The starting design was a 63-residue minibinder set against a peptidyl-prolyl cis-trans isomerase, an enzyme that speeds rotation about the peptide bond preceding proline.

Target sequence: MEGDTVAYENPEDTLVLETTKGKVVIKLRPDLAPGHVARYKELAREKFYDGVVFHRVIDGFMAQTGDPTGTGSGGSDKPDLKAEFSAEPHKRGTVSAARTGNPNSANSQFFICFERAPWLDKQYSVWGEVIEGMDVIDQIKKGEPVRDPDSITTMRVAADL

Starting binder: MLITVNNVDDAREALRKAEAGEYSFESVPNAVKLRRPGGYETIAIDDREQLIRVLREYIAANQ

The predicted pose of the binder on its target:
């Protein structure tokens, strides 16, 4: 298959998402958020995200996913992550960890920014960036709540493919 | 949520909704986008009490 010959620069630091709108590729940033990167890779290897909806998608802001219940209040059975805030700006395509009002409450949920969001800088743990498929993310159905939501079909570490 | 406030009337409506409990804060990130001289100021909002405070300050400043 031609896709098997695509060489990602760092396949251990690359996530490949197949979504109901197409393929999205995320570069992981363990330099910024090593604990978060480890968690998201662990969950991807467990196939945790298969079928998980984009439950909260706000036009001009971000698309949020990673809750297997689809409600916004759920996550994995793993412990919450400590904050890993950095100076990395939240830009279009930035992938960052969703949380509650508690900065140390990220778990499995994450969001992808549609646009530059400086009000999030240093308050959310940036752990990745979209390197392919931002046009796919643009097509994800919007809403809060989302009617008939799009979903992650599969999420895999590129090294495992 | 992202709440856009272009004027005092928008702020009063958002405040009424916040006081009535019509916004959920179970999920973050959320923000309010406030029209000011020279453009918008966007503020990350973590809870209802913060949103109420921000909106009241905006209304007081723009009467």
């Amino acid at each position: 298959m031609e896709g098997d010959t695509v060489a990602y620069e760092n396949p251990e630091d690359t996530l490949v998402l197949e979504t109901t709108k197409g393929k999205v590729v995320i570069k992981l940033r363990p330099d910024l958020a090593p604990g978060h990167v480890a968690r998201y890779k662990e969950l991807a290897r467990e196939k945790f995200y298969d079928g998980v909806v984009f439950h909260r998608v706000i036009d001009g802001f971000m698309a949020q996913t990673g809750d297997p219940t689809g409600t916004g209040s759920g996550g994995s059975d793993k412990p919450d992550l400590k904050a890993e805030f950095s100076a990395e700006p939240h830009k279009r395509g930035t992938v960052s960890a969703a949380r509650t009002g508690n900065p140390n409450s990220a778990n499995s949920q994450f969001f992808i920014c549609f646009e530059r969001a400086p009000w999030l800088d240093k308050q959310y743990s940036v752990w990745g960036e979209v390197i392919e498929g931002m046009d796919v993310i643009d097509q994800i159905k919007k809403g809060e709540p989302v009617r008939d939501p799009d979903s992650i079909t599969t999420m895999r570490v590129a090294a495992d493919l | 949520m992202l709440i856009t406030v272009n004027n005092v009337d928008d702020a009063r409506e958002a405040l009424r909704k916040a006081e009535a409990g019509e916004y959920s804060f179970e999920s973050v990130p959320n923000a309010v986008k406030l029209r000011r001289p020279g453009g918008y100021e966007t503020i990350a909002i973590d809870d209802r009490e913060q949103l109420i405070r921000v909106l009241r300050e905006y209304i007081a400043a723009n009467q």

Every structure and binding outcome here came from computation, not from experiment.

The binder sat with its loop from S27 to N30 against the target. Binder P29 lay in a hydrophobic pocket formed by target F61, M62, F111, L120 and Y124, while its backbone and the neighbouring N30 hydrogen-bonded to target R56. From the binder's strands, L2 and A31 leaned on target F61, and A31, T42 and A44 gathered around target W119. Each mutant was compared with the baseline, meaning the best design up to that point, and all changes were in the binder.

D46->L replaced a loop aspartate that only grazed target Y124. Under this change, predicted binding was about the same, and the baseline stood. The leucine brushed target R99, G101, Q123 and Y124 without settling against any of them, which suggested that neither side chain contributed much in this pose.

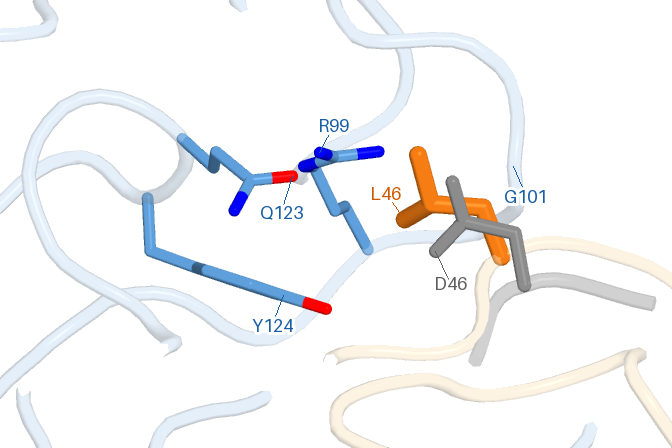
Binder D46->L near target R99, G101, Q123 and Y124, with the old side chain in gray, the new one in orange and target residues in blue. The close-ups each come from a single predicted structure, whose polar contacts are dashed; the description keeps to bonds found in a majority of the models.

M1->L altered the first residue, whose backbone hydrogen-bonded to target E144. Per the model, it probably lowered affinity, and it was not kept. The backbone bond survived, and binder L2 even gained contact with target I58, so the contacts did not explain the loss.

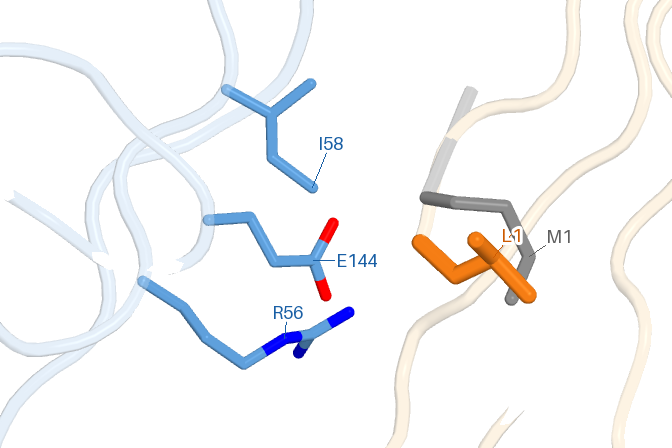
Binder M1->L with target R56, I58 and E144.

A44->R put a long, positive side chain on the third strand, where alanine had rested against target W119. The modelled interface was plausibly less stable, so alanine stayed. The arginine lay against target W119, L120 and Q123 and hydrogen-bonded to the W119 backbone, but it also approached the positive target R99, and binder S27 lost its bond to target G72. Repulsion and a disturbed loop may have outweighed the added contact.

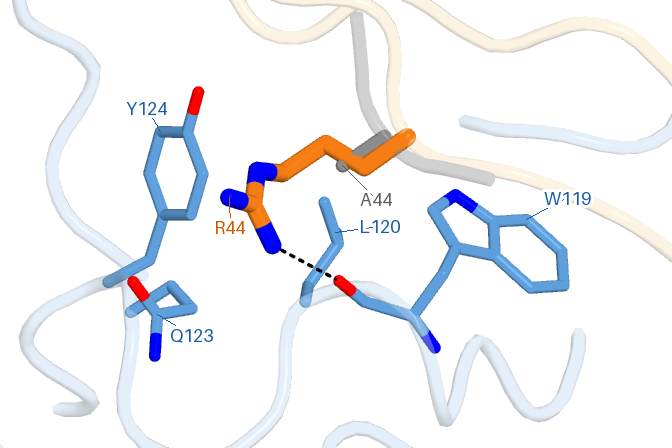
Binder A44->R with target W119, L120, Q123 and Y124.

S27->N + P29->L changed both the proline in the pocket and a serine that touched target R56 and bonded to the backbone of target G72. On evaluation, this mutant was predicted to bind more weakly than the baseline and was dropped. It could not be placed reliably on the target. A prolyl isomerase pocket plausibly suits proline's compact, rigid ring, but either change could have been responsible.

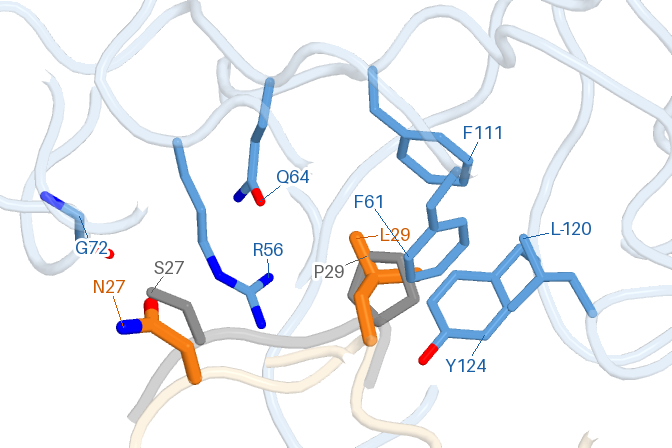
Binder S27->N + P29->L with target R56, F61, Q64, G72, F111, L120 and Y124.

L2->P replaced the first-strand leucine that leaned on target F61. With proline there, computed binding was worse, and the baseline was unchanged. The proline still touched F61, so the cost may have lain in the binder's backbone: proline lacks an amide hydrogen and often fits strands poorly.

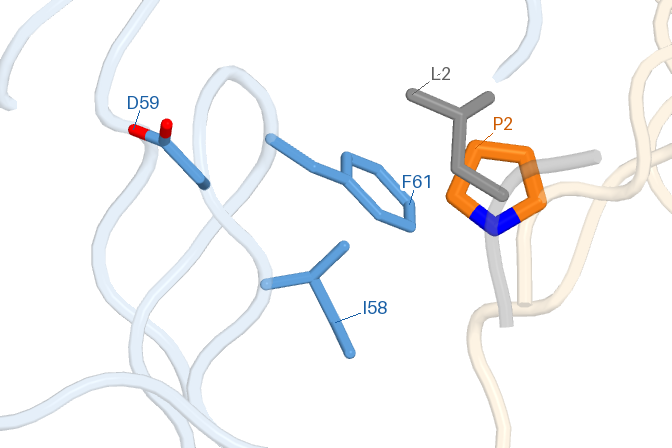
Binder L2->P with target I58, D59 and F61.

A31->E introduced an acid on the second strand, where alanine had touched target F61 and W119. According to the model, affinity probably fell sharply, and the change was discarded. No dependable pose emerged. A likely reason was that a larger, charged group had to crowd against aromatic rings, shedding water with little in return.

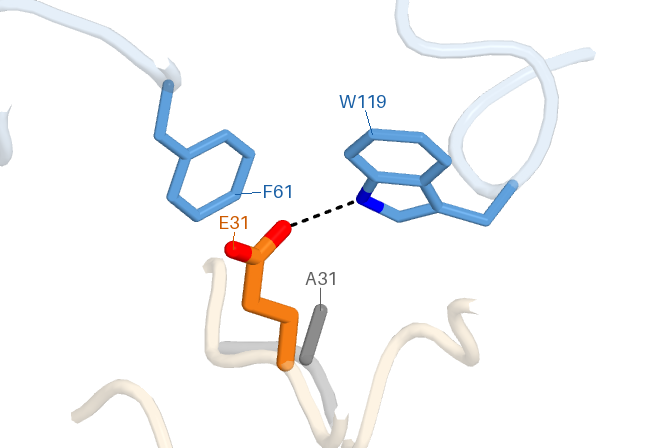
Binder A31->E with target F61 and W119.

L2->Y exchanged the leucine on target F61 for an aromatic residue. The resulting interface was predicted to be more stable, and this mutant became the baseline. The tyrosine reached target I58 and W119 as well as F61, while binder S27 traded its bond to target G72 for one to target Q64. The broad ring probably covered this hydrophobic patch more fully than leucine or proline could.

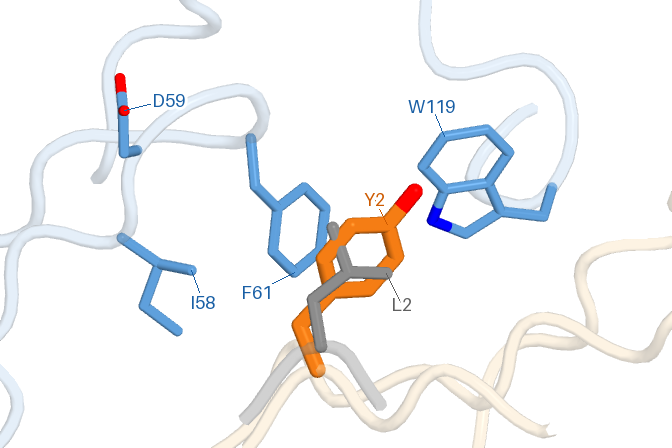
Binder L2->Y with target I58, D59, F61 and W119.

A61->E changed an alanine in the binder's second helix that had no lasting contact with the target. Once evaluated, the mutant was expected to bind about as strongly as the baseline, which was retained. The glutamate found no steady partner either, as might be expected away from the interface.

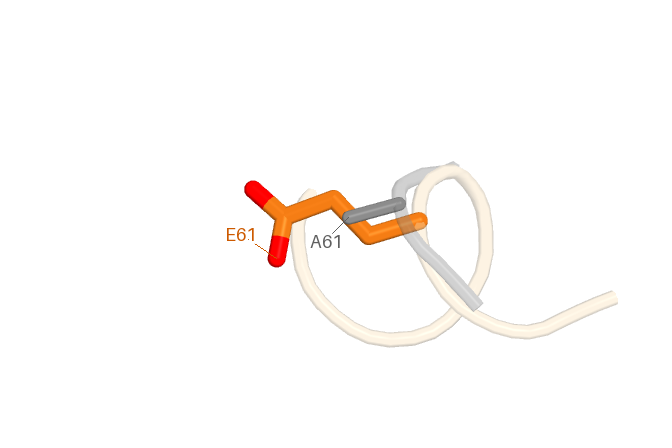
Binder A61->E, with no target residue close enough to be drawn.

T42->L + D46->E altered a threonine on target W119 and an aspartate that, in the current baseline, formed a salt bridge with target R99 and rested on target G101. Under the pair, predicted binding was far worse, and neither was kept. The leucine still met W119, but the glutamate only skimmed target R99 and Q123. Binder Y2 lost target W119, binder P29 lost target M62, and binder S27 switched from target Q64 back to G72. The longer acid may have misplaced its charge, or the leucine may have crowded W119; the two effects were not separated.

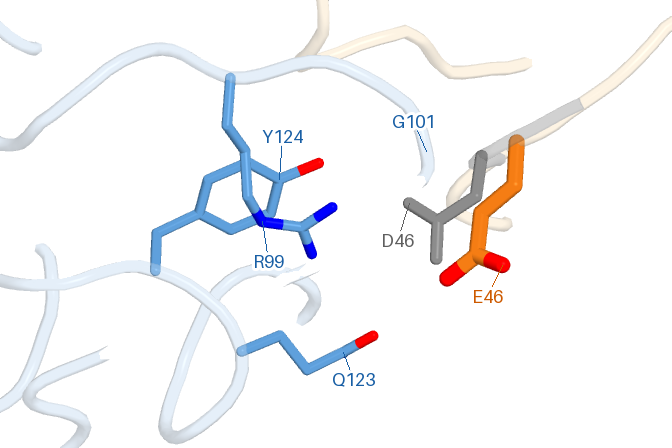
Binder D46->E with target R99, G101, Q123 and Y124.

S24->E + N30->D placed acids at two loop positions, where the serine had no steady target contact and the asparagine hydrogen-bonded to target R56. Per the model, the pair probably raised affinity, and both changes entered the baseline. Binder E24 remained unengaged, whereas D30 formed a salt bridge with target R56, despite lying near the negative target E144. Binder E26 also came to rest on target S73. The salt bridge was the likeliest source of the gain, though this mutant alone could not establish that.

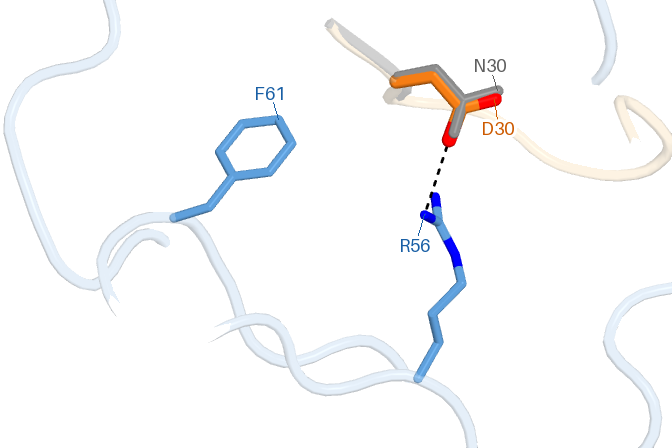
Binder N30->D with target R56 and F61.

M1->D + I43->S replaced the methionine bonded through its backbone to target E144 and a third-strand isoleucine that grazed target W119. The computed interface was plausibly much less stable, and the mutant was set aside. Its pose was too uncertain for contacts to be read. An acid near E144 could have been repelled, and losing the isoleucine could have loosened the binder's own fold.

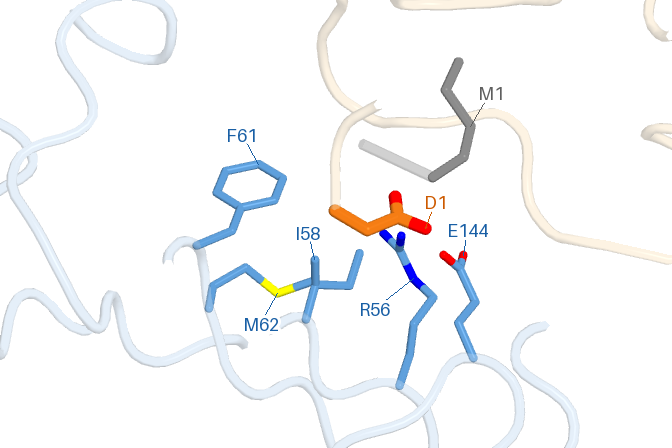
Binder M1->D, laid onto the earlier design's pose, with target R56, I58, F61, M62 and E144.

E26->N put a shorter, neutral residue in place of the loop glutamate resting on target S73. When evaluated, this binder was predicted to bind more strongly, and it became the baseline. The asparagine hydrogen-bonded to the backbone of target T71 and lay against G72 and S73. Its amide can donate a hydrogen bond to a backbone carbonyl, which a carboxylate cannot, and that probably suited this glycine-rich target loop.

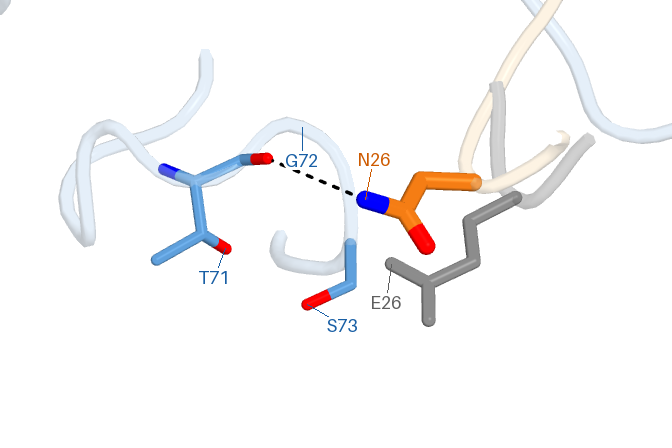
Binder E26->N with target T71, G72 and S73.

D30->A + A31->L changed the aspartate paired with target R56 and the alanine on target W119. The model indicated a probable large drop in affinity, so the baseline held. Binder A30 scarcely reached target R56 and Y124. Binder L31 contacted target F61 and W119, but binder Y2 lost both, and N26 shifted its bond from target T71 to S73. The missing salt bridge and competition between leucine and tyrosine for the same rings may both have contributed.

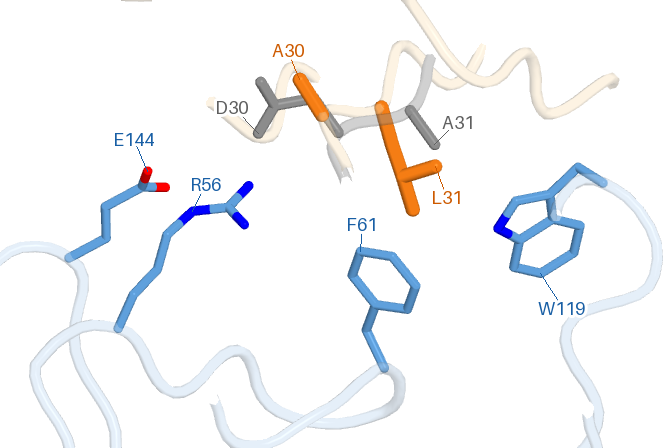
Binder D30->A + A31->L with target R56, F61, W119 and E144.

D30->N restored the original amide at the position salt-bridged to target R56. The interface afterwards was plausibly less stable in the model, and aspartate was retained. The salt bridge became an ordinary hydrogen bond, and binder N26 gave up its snug fit along target T71 to S73 for a hydrogen bond to S73. Because this mutant isolated position 30, it supported the inference that the charge there had helped in the earlier pair.

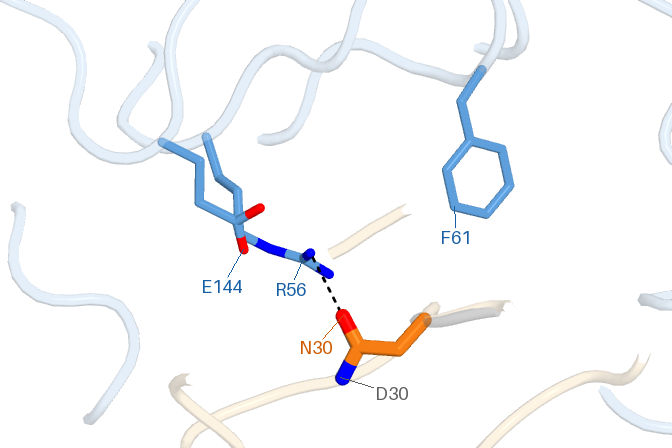
Binder D30->N with target R56, F61 and E144.

M1->E swapped the methionine whose backbone bonded to target E144 for glutamate. Under this change, modelled binding was far worse, and methionine stayed. The backbone bond persisted, but the new acid lay near E144, and binder N26 lost its hold on target T71 and G72. Repulsion was a reasonable explanation, consistent with the mutant carrying aspartate here, although it could not account for the smaller loss with neutral leucine.

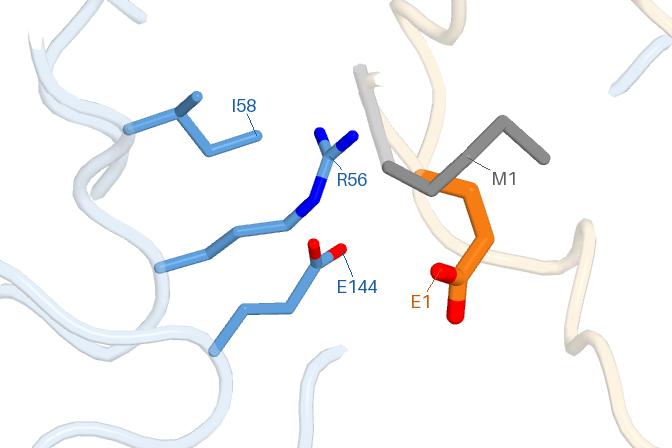
Binder M1->E with target R56, I58 and E144.

D46->P replaced the aspartate that paired with target R99 and touched target G101. Evaluation predicted much weaker binding than the baseline, and the change was rejected. The proline made only glancing contact with target R99, T100 and G101. Binder Y2, N26 and S27 also lost their respective contacts with target W119, T71 and Q109. Losing the salt bridge and constraining the loop probably both mattered; leucine had been tolerated here when there was no bridge to lose.

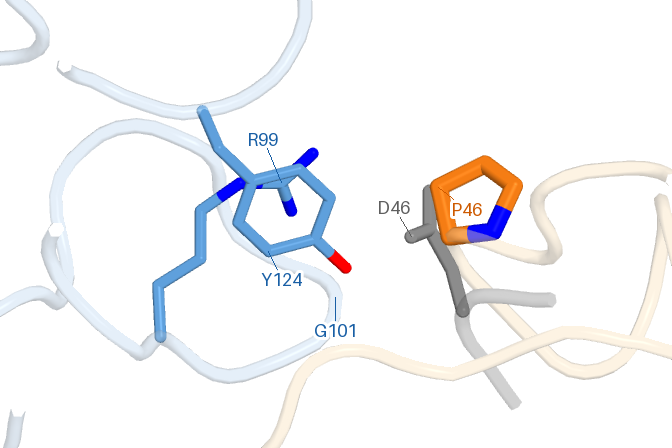
Binder D46->P with target R99, G101 and Y124.

N26->L + D46->L put leucines in place of the asparagine bonded to target T71 and the aspartate paired with target R99. Per the model, affinity probably fell steeply, and neither change was carried forward. Binder L26 touched only target G72, L46 lay on target Y124, and the hydrogen bonds of binder S27 were rearranged. Nonpolar contact apparently could not replace the polar bonds, though each change's share was unknown. The earlier neutral result for D46->L came from a different baseline and need not have applied here.

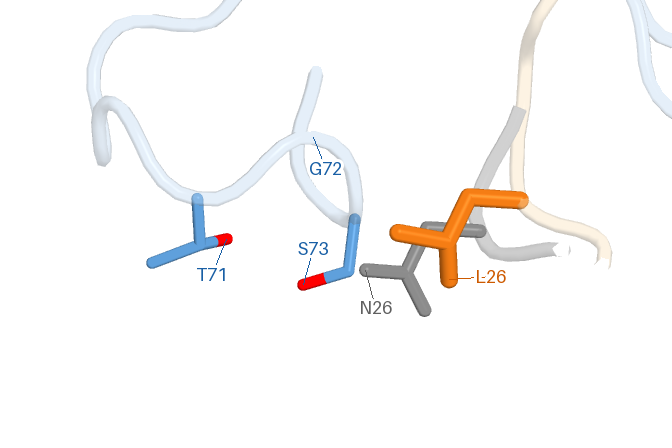
Binder N26->L with target T71, G72 and S73.

V28->P altered a loop valine that nestled against target R99, T100 and Y124 and made a backbone-to-backbone hydrogen bond with R99. The predicted interface was plausibly far less stable, so valine remained. The proline still touched R99 and T100, and its backbone bonded to target Q64, but the R99 bond and the Y124 contact were gone. Binder Y2 and N26 lost contacts too. Proline's lack of an amide hydrogen probably removed a bond that had held the loop in register.

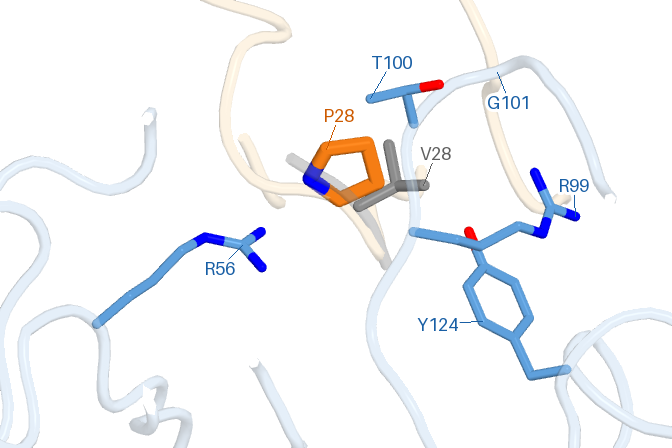
Binder V28->P with target R56, R99, T100, G101 and Y124.

The best design overall carried L2->Y + S24->E + E26->N + N30->D. It was predicted to bind far better than the starting design, and its interface was modelled with confidence.

Final binder: MYITVNNVDDAREALRKAEAGEYEFNSVPDAVKLRRPGGYETIAIDDREQLIRVLREYIAANQ

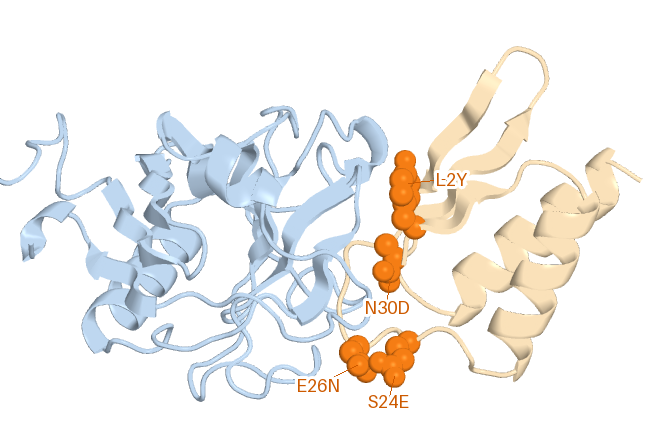
The whole final complex, with the target in pale blue, the binder in pale orange and the side chains that differ from the start as orange spheres.

For this target, the predictions favored a binder loop that seated P29 in the hydrophobic pocket and secured it with polar bonds on either side. Within that loop they favored asparagine at 26 for the backbone of target T71, valine at 28 with its backbone free to bond to target R99, and aspartate at 30 for target R56. Binder S27 supplied hydrogen bonds to target R56, Q64, G72 and Q109. The case for S27 and P29 rested on their contacts and on a joint change, since neither was altered alone.

Outside that loop, the predictions favored an aromatic residue at binder position 2 spanning target I58, F61 and W119, small residues at binder positions 31, 42 and 44 around that tryptophan, and aspartate at binder position 46 for target R99. Methionine fared best of the residues tried at position 1, while binder E24 was carried along without evidence of a benefit of its own. The things to avoid were acids at binder positions 1 and 31, arginine at 44, proline at 2, 28 or 46, and trading established polar bonds for hydrophobic contact.